Scientist: How does a nanobody grip a surface that mixes charged side chains, exposed backbone and nonpolar patches, each needing a different partner? The target is a DsrE family protein from Oceanospirillaceae.

Target sequence: MSSTSYNLIIINSAPVSDAEPIDMALALAAFDQPTTLLFSGPGIYWLINHQAARKAGGKSPSRLIAALPMYECDAIYYSSSDRDSLCLAAKQLSSLASAVSDDTIKTLIASSHHCLSF

Starting nanobody: QVQLVESGGGLVQAGGSLRLSCAVSGRTVSRYHVGWFRQAPGKEREFVAGIMAIIGITYVADSAKGRFTISRDNAKNSVYLQMDSLKPEDTALYYCAAGLRLLDDGSMRPEDILYWGQGTQVTVSS

Predicted starting complex, target first:
Amino acid sequence: MSSTSYNLIIINSAPVSDAEPIDMALALAAFDQPTTLLFSGPGIYWLINHQAARKAGGKSPSRLIAALPMYECDAIYYSSSDRDSLCLAAKQLSSLASAVSDDTIKTLIASSHHCLSF
Amino acid sequence: QVQLVESGGGLVQAGGSLRLSCAVSGRTVSRYHVGWFRQAPGKEREFVAGIMAIIGITYVADSAKGRFTISRDNAKNSVYLQMDSLKPEDTALYYCAAGLRLLDDGSMRPEDILYWGQGTQVTVSS
């Protein structure tokens, strides 16, 4: 059995008028290791389906999330406990994202090659 | 373009072992959650075991816990299901499946699967 070395990008702030955290994640994904994303706290709002851009000329959060597999960021996760704390249902969130428990999050962080948060 | 090809099925006596293989082509296997489903005659497909994309954390359904082990070999772009202590009720057509969504408990639903294999038959005689 072999595990994959990876970089972990934690998105823990809500979408704002630009997509800086996602753009940074995509830039890091081109580097040297597979990159995966974990949405926690207010970051989970990135995953809500059918969102418009926050301002004219800006990027839609939901369209940015839908593009992630094209840029080799196709394994993405969110905290199930934080989702529940925000009173969201799993079906409201992108079908590209998987819920993970607090224990799995500890493993995600501990096993990552690099871990950055935004 | 992504294709999943299962192999390793067959006839085995109860208490025996089999190792199923799922060769993935068209894309790197570690980029998907990959799982095994099985379908006995007249029953719905049921989740058996899965391995998470990238980090490789595994989940095994209660009916197979302690007997089945799922693993991934990135060099061969393949996923394996080691089945030990087989029982006649394990008789089914076994499917490899790949997707991007897990339920809260780490299992997968058939409606969330993006790619299915054609299946390999496992028959366990008493």

Colleague: It has to fit those patches without stranding polar groups away from water. The structures and binding outcomes here are all computer predictions, not measurements. Numbering runs sequentially along each chain, with no antibody scheme, and the baseline is the best design so far.

Scientist: Would p.Ile57Tyr, in CDR2, be worth keeping?

Colleague: Not especially; predicted binding barely changes. Both side chains rest against the target's helical Thr104 and Thr107. Tyrosine adds a hydrogen bond to Thr107, which may merely replace one to water. Ile57 stays.

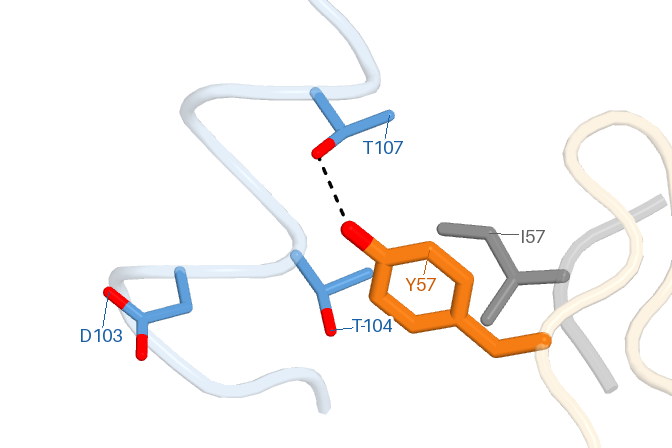
The p.Ile57Tyr substitution near target Asp103, Thr104 and Thr107, with the old side chain gray, the new one orange and target residues blue. Each close-up shows one of several predicted models, with close polar atoms joined by dashes; the text follows the consensus of the predictions, so the two can differ.

Scientist: Does p.Asp104Glu, in CDR3, make a stronger or weaker binder?

Colleague: Much stronger, by prediction. Glutamate keeps aspartate's salt bridge to target Arg83 and also packs against target Ala99, so the extra methylene probably offers both reach and contact surface. Elsewhere, binder Arg27 gains a hydrogen bond to the backbone of target Glu72, and binder His33 meets target Ala75 while losing its bond to target Ser98. This mutant becomes the baseline.

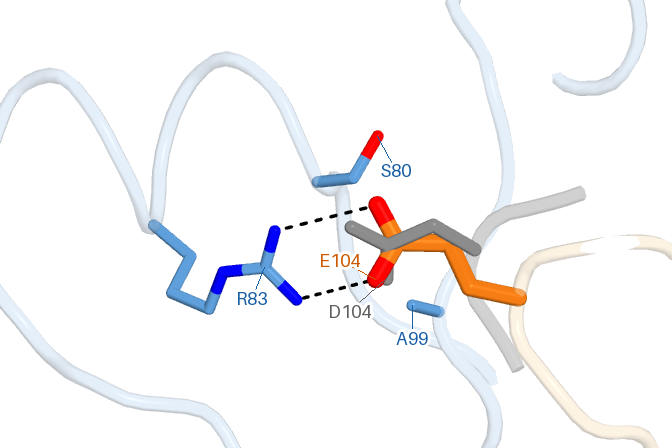
The p.Asp104Glu substitution with target Ser80, Arg83 and Ala99.

Scientist: Does binding survive p.Leu102Tyr intact?

Colleague: No, it is predicted to weaken sharply. This CDR3 residue keeps its backbone hydrogen bond to the target's strand residue Ser98, but the ring adds no packing. Binder Arg27 loses target Glu72 and binder Met52 loses target Thr104, while some starting contacts return. The bulkier side chain may shift how the loops sit.

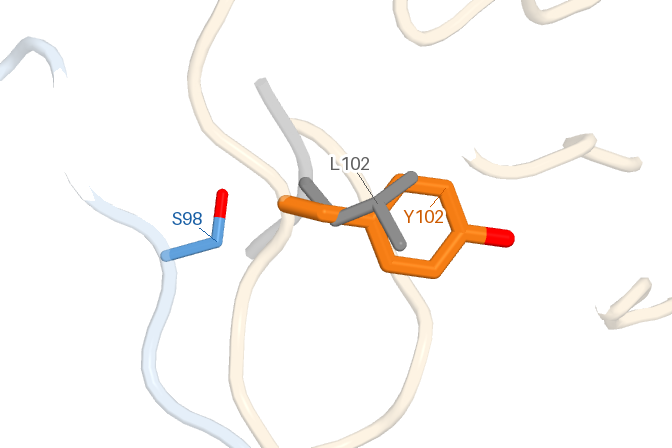
The p.Leu102Tyr substitution beside target Ser98.

Scientist: Does p.Met52Lys + p.Ile55Leu hold the target more firmly than the baseline does?

Colleague: No, far less firmly in the prediction, with no reliable bound arrangement. In the baseline's CDR2, Met52 lies against target Tyr77 and Thr104, and Ile55 against target Thr107 and Leu108. A charge could be costly in that largely nonpolar contact, and leucine branches differently, but this pair cannot separate the effects.

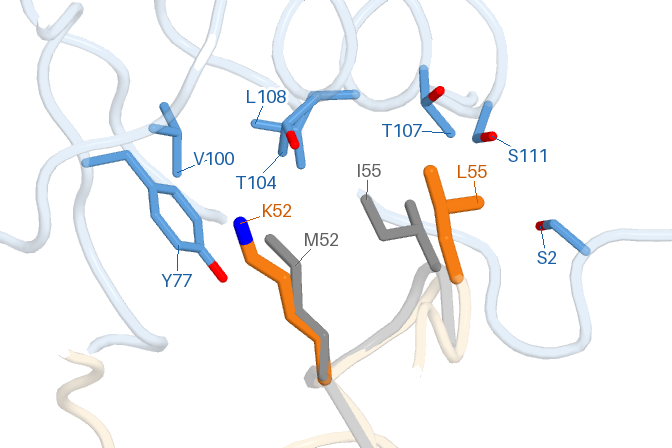
The p.Met52Lys + p.Ile55Leu mutant laid onto the earlier pose, with target residues including Tyr77, Thr104, Thr107 and Leu108.

Scientist: How does p.Leu102Phe compare with the baseline?

Colleague: It is predicted to bind worse, though the drop is smaller than with tyrosine. The backbone bond to target Ser98 remains, and the ring packs against target Tyr77, Ser98 and Val100. However, binder Arg27 loses target Glu72, and binder His33 and Leu100 lose target Ala75. Both aromatics seem to unsettle contacts elsewhere, so Leu102 stays.

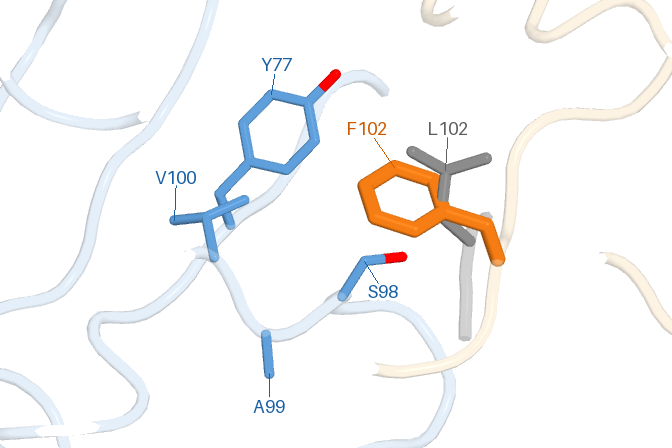
The p.Leu102Phe substitution with target Tyr77, Ser98, Ala99 and Val100.

Scientist: Does p.His33Leu, in CDR1, tend to improve or spoil binding?

Colleague: It tends to spoil predicted binding. Histidine sits against target Ala75 and Tyr77, whereas leucine only grazes Tyr77. Binder Arg27 also loses its bond to target Glu72, and new packing elsewhere apparently does not compensate. Histidine's compact, polar ring may simply fit better.

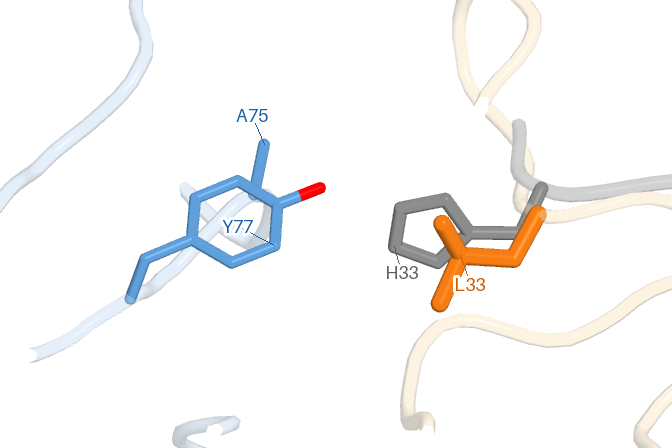
The p.His33Leu substitution with target Ala75 and Tyr77.

Scientist: If p.Ile57Asn + p.Glu104Tyr were adopted, would it be worth keeping?

Colleague: No, predicted binding falls steeply, and no convincing complex emerges. Binder Ile57 packs on target Thr104 in the baseline, while binder Glu104 engages target Arg83 and Ala99. Tyrosine cannot form that salt bridge, which is a plausible cause, though asparagine may contribute.

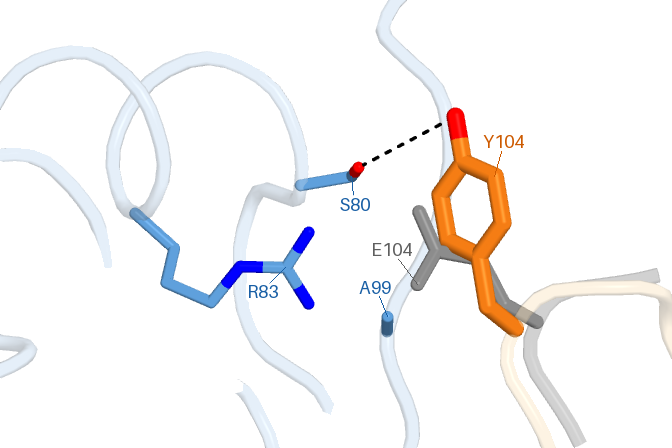
The p.Glu104Tyr substitution with target Ser80, Arg83 and Ala99.

Scientist: Would you call p.Arg27Asn, in CDR1, a stronger or weaker binder?

Colleague: Much weaker, as modelled. Arginine reaches the backbone of target Glu72, while the shorter, neutral asparagine makes no lasting contact. Binder His33 and Leu100 also come away from target Ala75. A long, positive side chain probably suits this acidic target loop and helps hold other contacts in place.

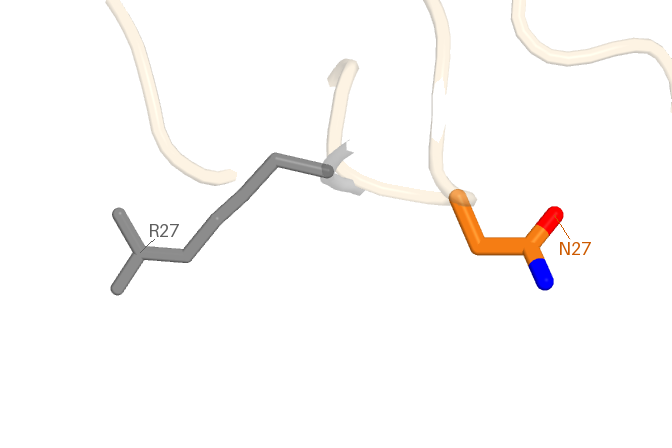
The p.Arg27Asn substitution, with the old binder laid onto the new pose and no target residue close enough to draw.

Scientist: Does binding come through p.Arg27Asn + p.Ile54Val intact?

Colleague: No, the prediction is far weaker. Binder Asn27 again finds no stable partner. In CDR2, Ile54 touches target Thr4 and Tyr6, while the smaller valine keeps only Tyr6. Since p.Arg27Asn alone causes a large drop, all we learn about valine is that it does not rescue it.

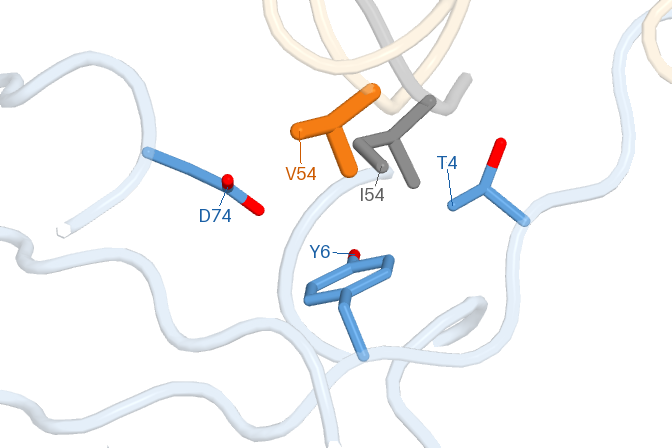
The p.Ile54Val substitution with target Thr4, Tyr6 and Asp74.

Scientist: I'm curious whether p.Ala53Gly + p.Leu100Tyr leaves the target bound more firmly.

Colleague: No, the expected hold is much looser. At CDR2 position 53, alanine and glycine both just brush target Tyr77. In CDR3, Leu100 packs on target Ala75, whereas tyrosine lies against target Asp74 and Leu96 and makes a backbone hydrogen bond to target Ser98. Binder Arg31 takes over target Glu72 from Arg27, and binder Arg101 loses its bond to target Ser95. Either tyrosine's bulk or glycine's flexibility could drive this rearrangement.

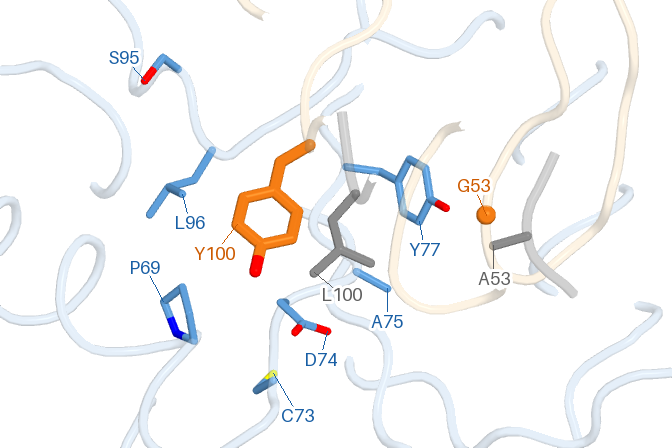
The p.Ala53Gly + p.Leu100Tyr mutant with target residues including Asp74, Ala75, Tyr77 and Leu96.

Scientist: Following p.Ile57Thr + p.Arg101Lys, how does the binder compare with the baseline?

Colleague: It is predicted to bind better. Binder Thr57 gives up isoleucine's packing on target Thr104 and has no persistent contact. In CDR3, Arg101 hydrogen-bonds to the backbone of target Ser95 and packs on Ser95 and Leu96. Lysine loses Leu96 but bonds to the backbones of both Ser95 and Ala97, and binder Leu100 gains target Cys73 and Asp74. Lysine's compact charged tip may suit those carbonyls, although neither substitution is isolated. Both enter the baseline.

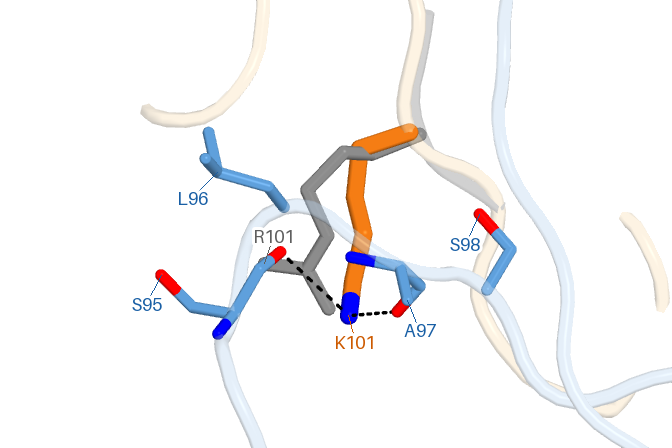
The p.Arg101Lys substitution with target Ser95, Leu96, Ala97 and Ser98.

Scientist: Does p.Met52Lys on its own improve or spoil binding?

Colleague: It spoils predicted binding badly, leaving no trustworthy pose. Methionine's flexible, uncharged chain packs on target Tyr77 and Thr104, and lysine would probably bury a charge there without an acidic partner. This could account for the earlier result with p.Ile55Leu, leaving leucine's own effect unknown.

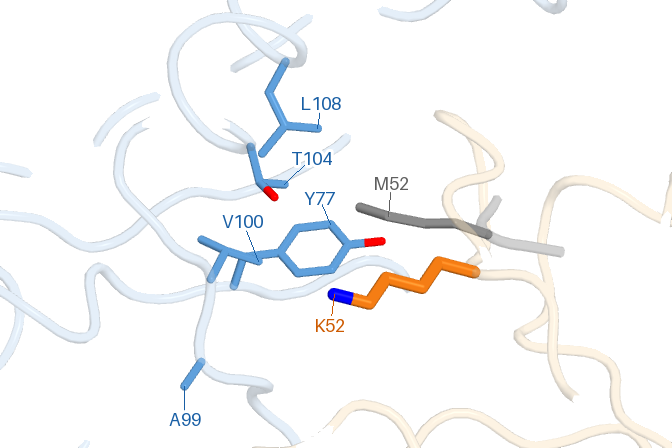
The p.Met52Lys substitution with target Tyr77, Ala99, Val100, Thr104 and Leu108.

Scientist: Would p.Leu100Asn be worth adopting?

Colleague: No, computed binding declines sharply. Leucine spans target Cys73, Asp74 and Ala75, but asparagine keeps only Asp74. Binder Arg27 and His33 also lose target Glu72 and Ala75, respectively. A polar amide is probably a poor replacement for leucine's nonpolar surface against this loop.

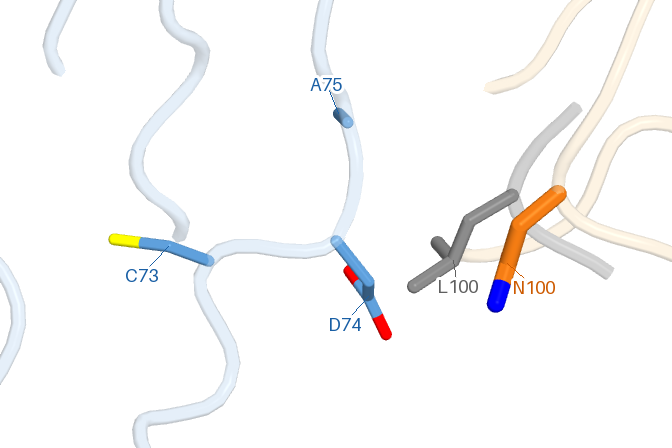
The p.Leu100Asn substitution with target Cys73, Asp74 and Ala75.

Scientist: Is the binder stronger or weaker with p.His33Phe?

Colleague: Far weaker, according to the prediction. Phenylalanine keeps histidine's contact with target Tyr77 but loses Ala75. Binder Arg27 loses target Glu72, and binder Glu104 ends up near the like-charged target Asp84. Taken with leucine, this suggests that histidine's size or polarity matters, and a ring alone is not enough.

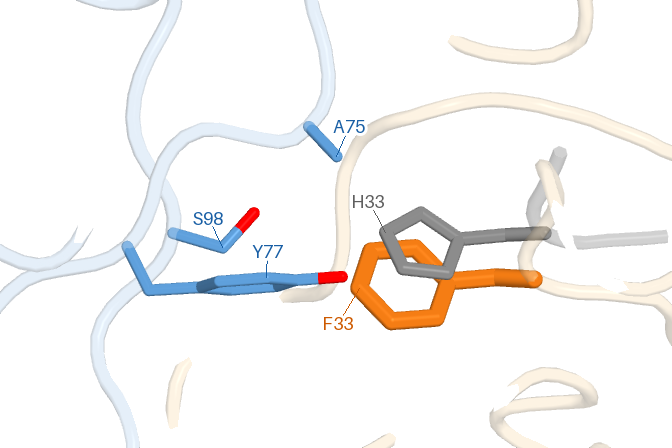
The p.His33Phe substitution with target Ala75, Tyr77 and Ser98.

Scientist: Does binding survive p.Ala53Tyr + p.Ile54Leu?

Colleague: No, it is expected to weaken greatly. Binder Ala53 skims target Tyr77, and tyrosine instead skims target Thr4, while Leu54 retains isoleucine's packing on target Tyr6. These local changes explain little. Further off, binder Arg27, His33 and Leu100 lose target Glu72, Ala75 and Cys73, respectively, so either substitution may shift the fit.

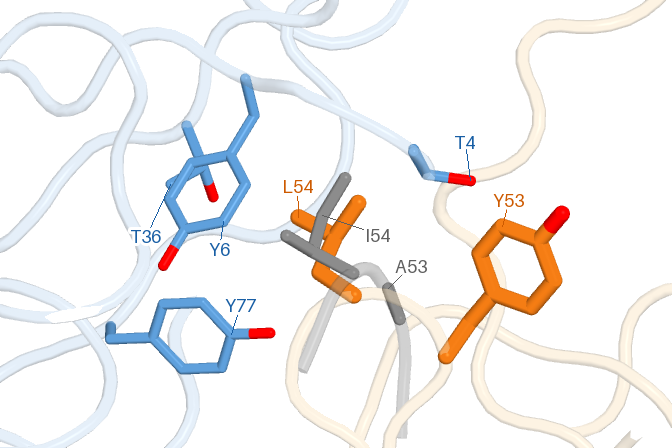
The p.Ala53Tyr + p.Ile54Leu mutant with target Thr4, Tyr6, Thr36 and Tyr77.

Scientist: Which design comes out best overall?

Colleague: The one carrying p.Ile57Thr + p.Arg101Lys + p.Asp104Glu. It is predicted to bind far better than the starting nanobody, with a confidently modelled interface.

Its sequence is: QVQLVESGGGLVQAGGSLRLSCAVSGRTVSRYHVGWFRQAPGKEREFVAGIMAIIGTTYVADSAKGRFTISRDNAKNSVYLQMDSLKPEDTALYYCAAGLKLLEDGSMRPEDILYWGQGTQVTVSS

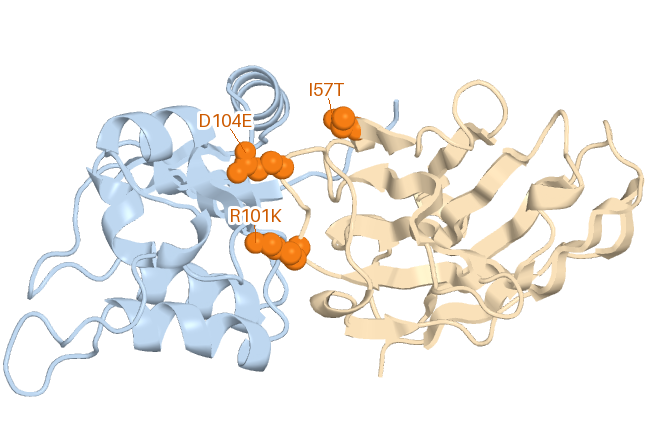
The whole final complex, with the target pale blue, the binder pale orange and side chains that differ from the start as orange spheres.

Scientist: So what does this target want from a binder?

Colleague: The predictions favor matched charges around closely fitted packing. Binder Glu104 reaches target Arg83 and Ala99, and gives the clearest single gain. Binder Arg27 and Arg31 supply long, positive side chains that pair with target Asp74, with Arg27 also bonding to the Glu72 backbone and Arg31 to Asp32. Binder Lys101 serves the backbone of target Ser95 and Ala97, though it shares its credit with Thr57, a position that seems to need no contact.

For packing, they favor binder His33 against target Ala75 and Tyr77, uncharged Met52 against target Tyr77 and Thr104, and Leu100 along the target's Cys73 to Ala75 loop. Binder Leu102 holds the backbone bond to target Ser98. Binder Ile54 and Ile55 cover target Tyr6 and the helix at Thr107 and Leu108, though neither is varied alone.

On the binder, the predictions argue against lysine at 52, asparagine at 27 or 100, aromatics at 102, and leucine or phenylalanine at 33. They favor an added contact only when the rest of the interface stays well seated, especially along the target's Glu72 to Ala75 loop.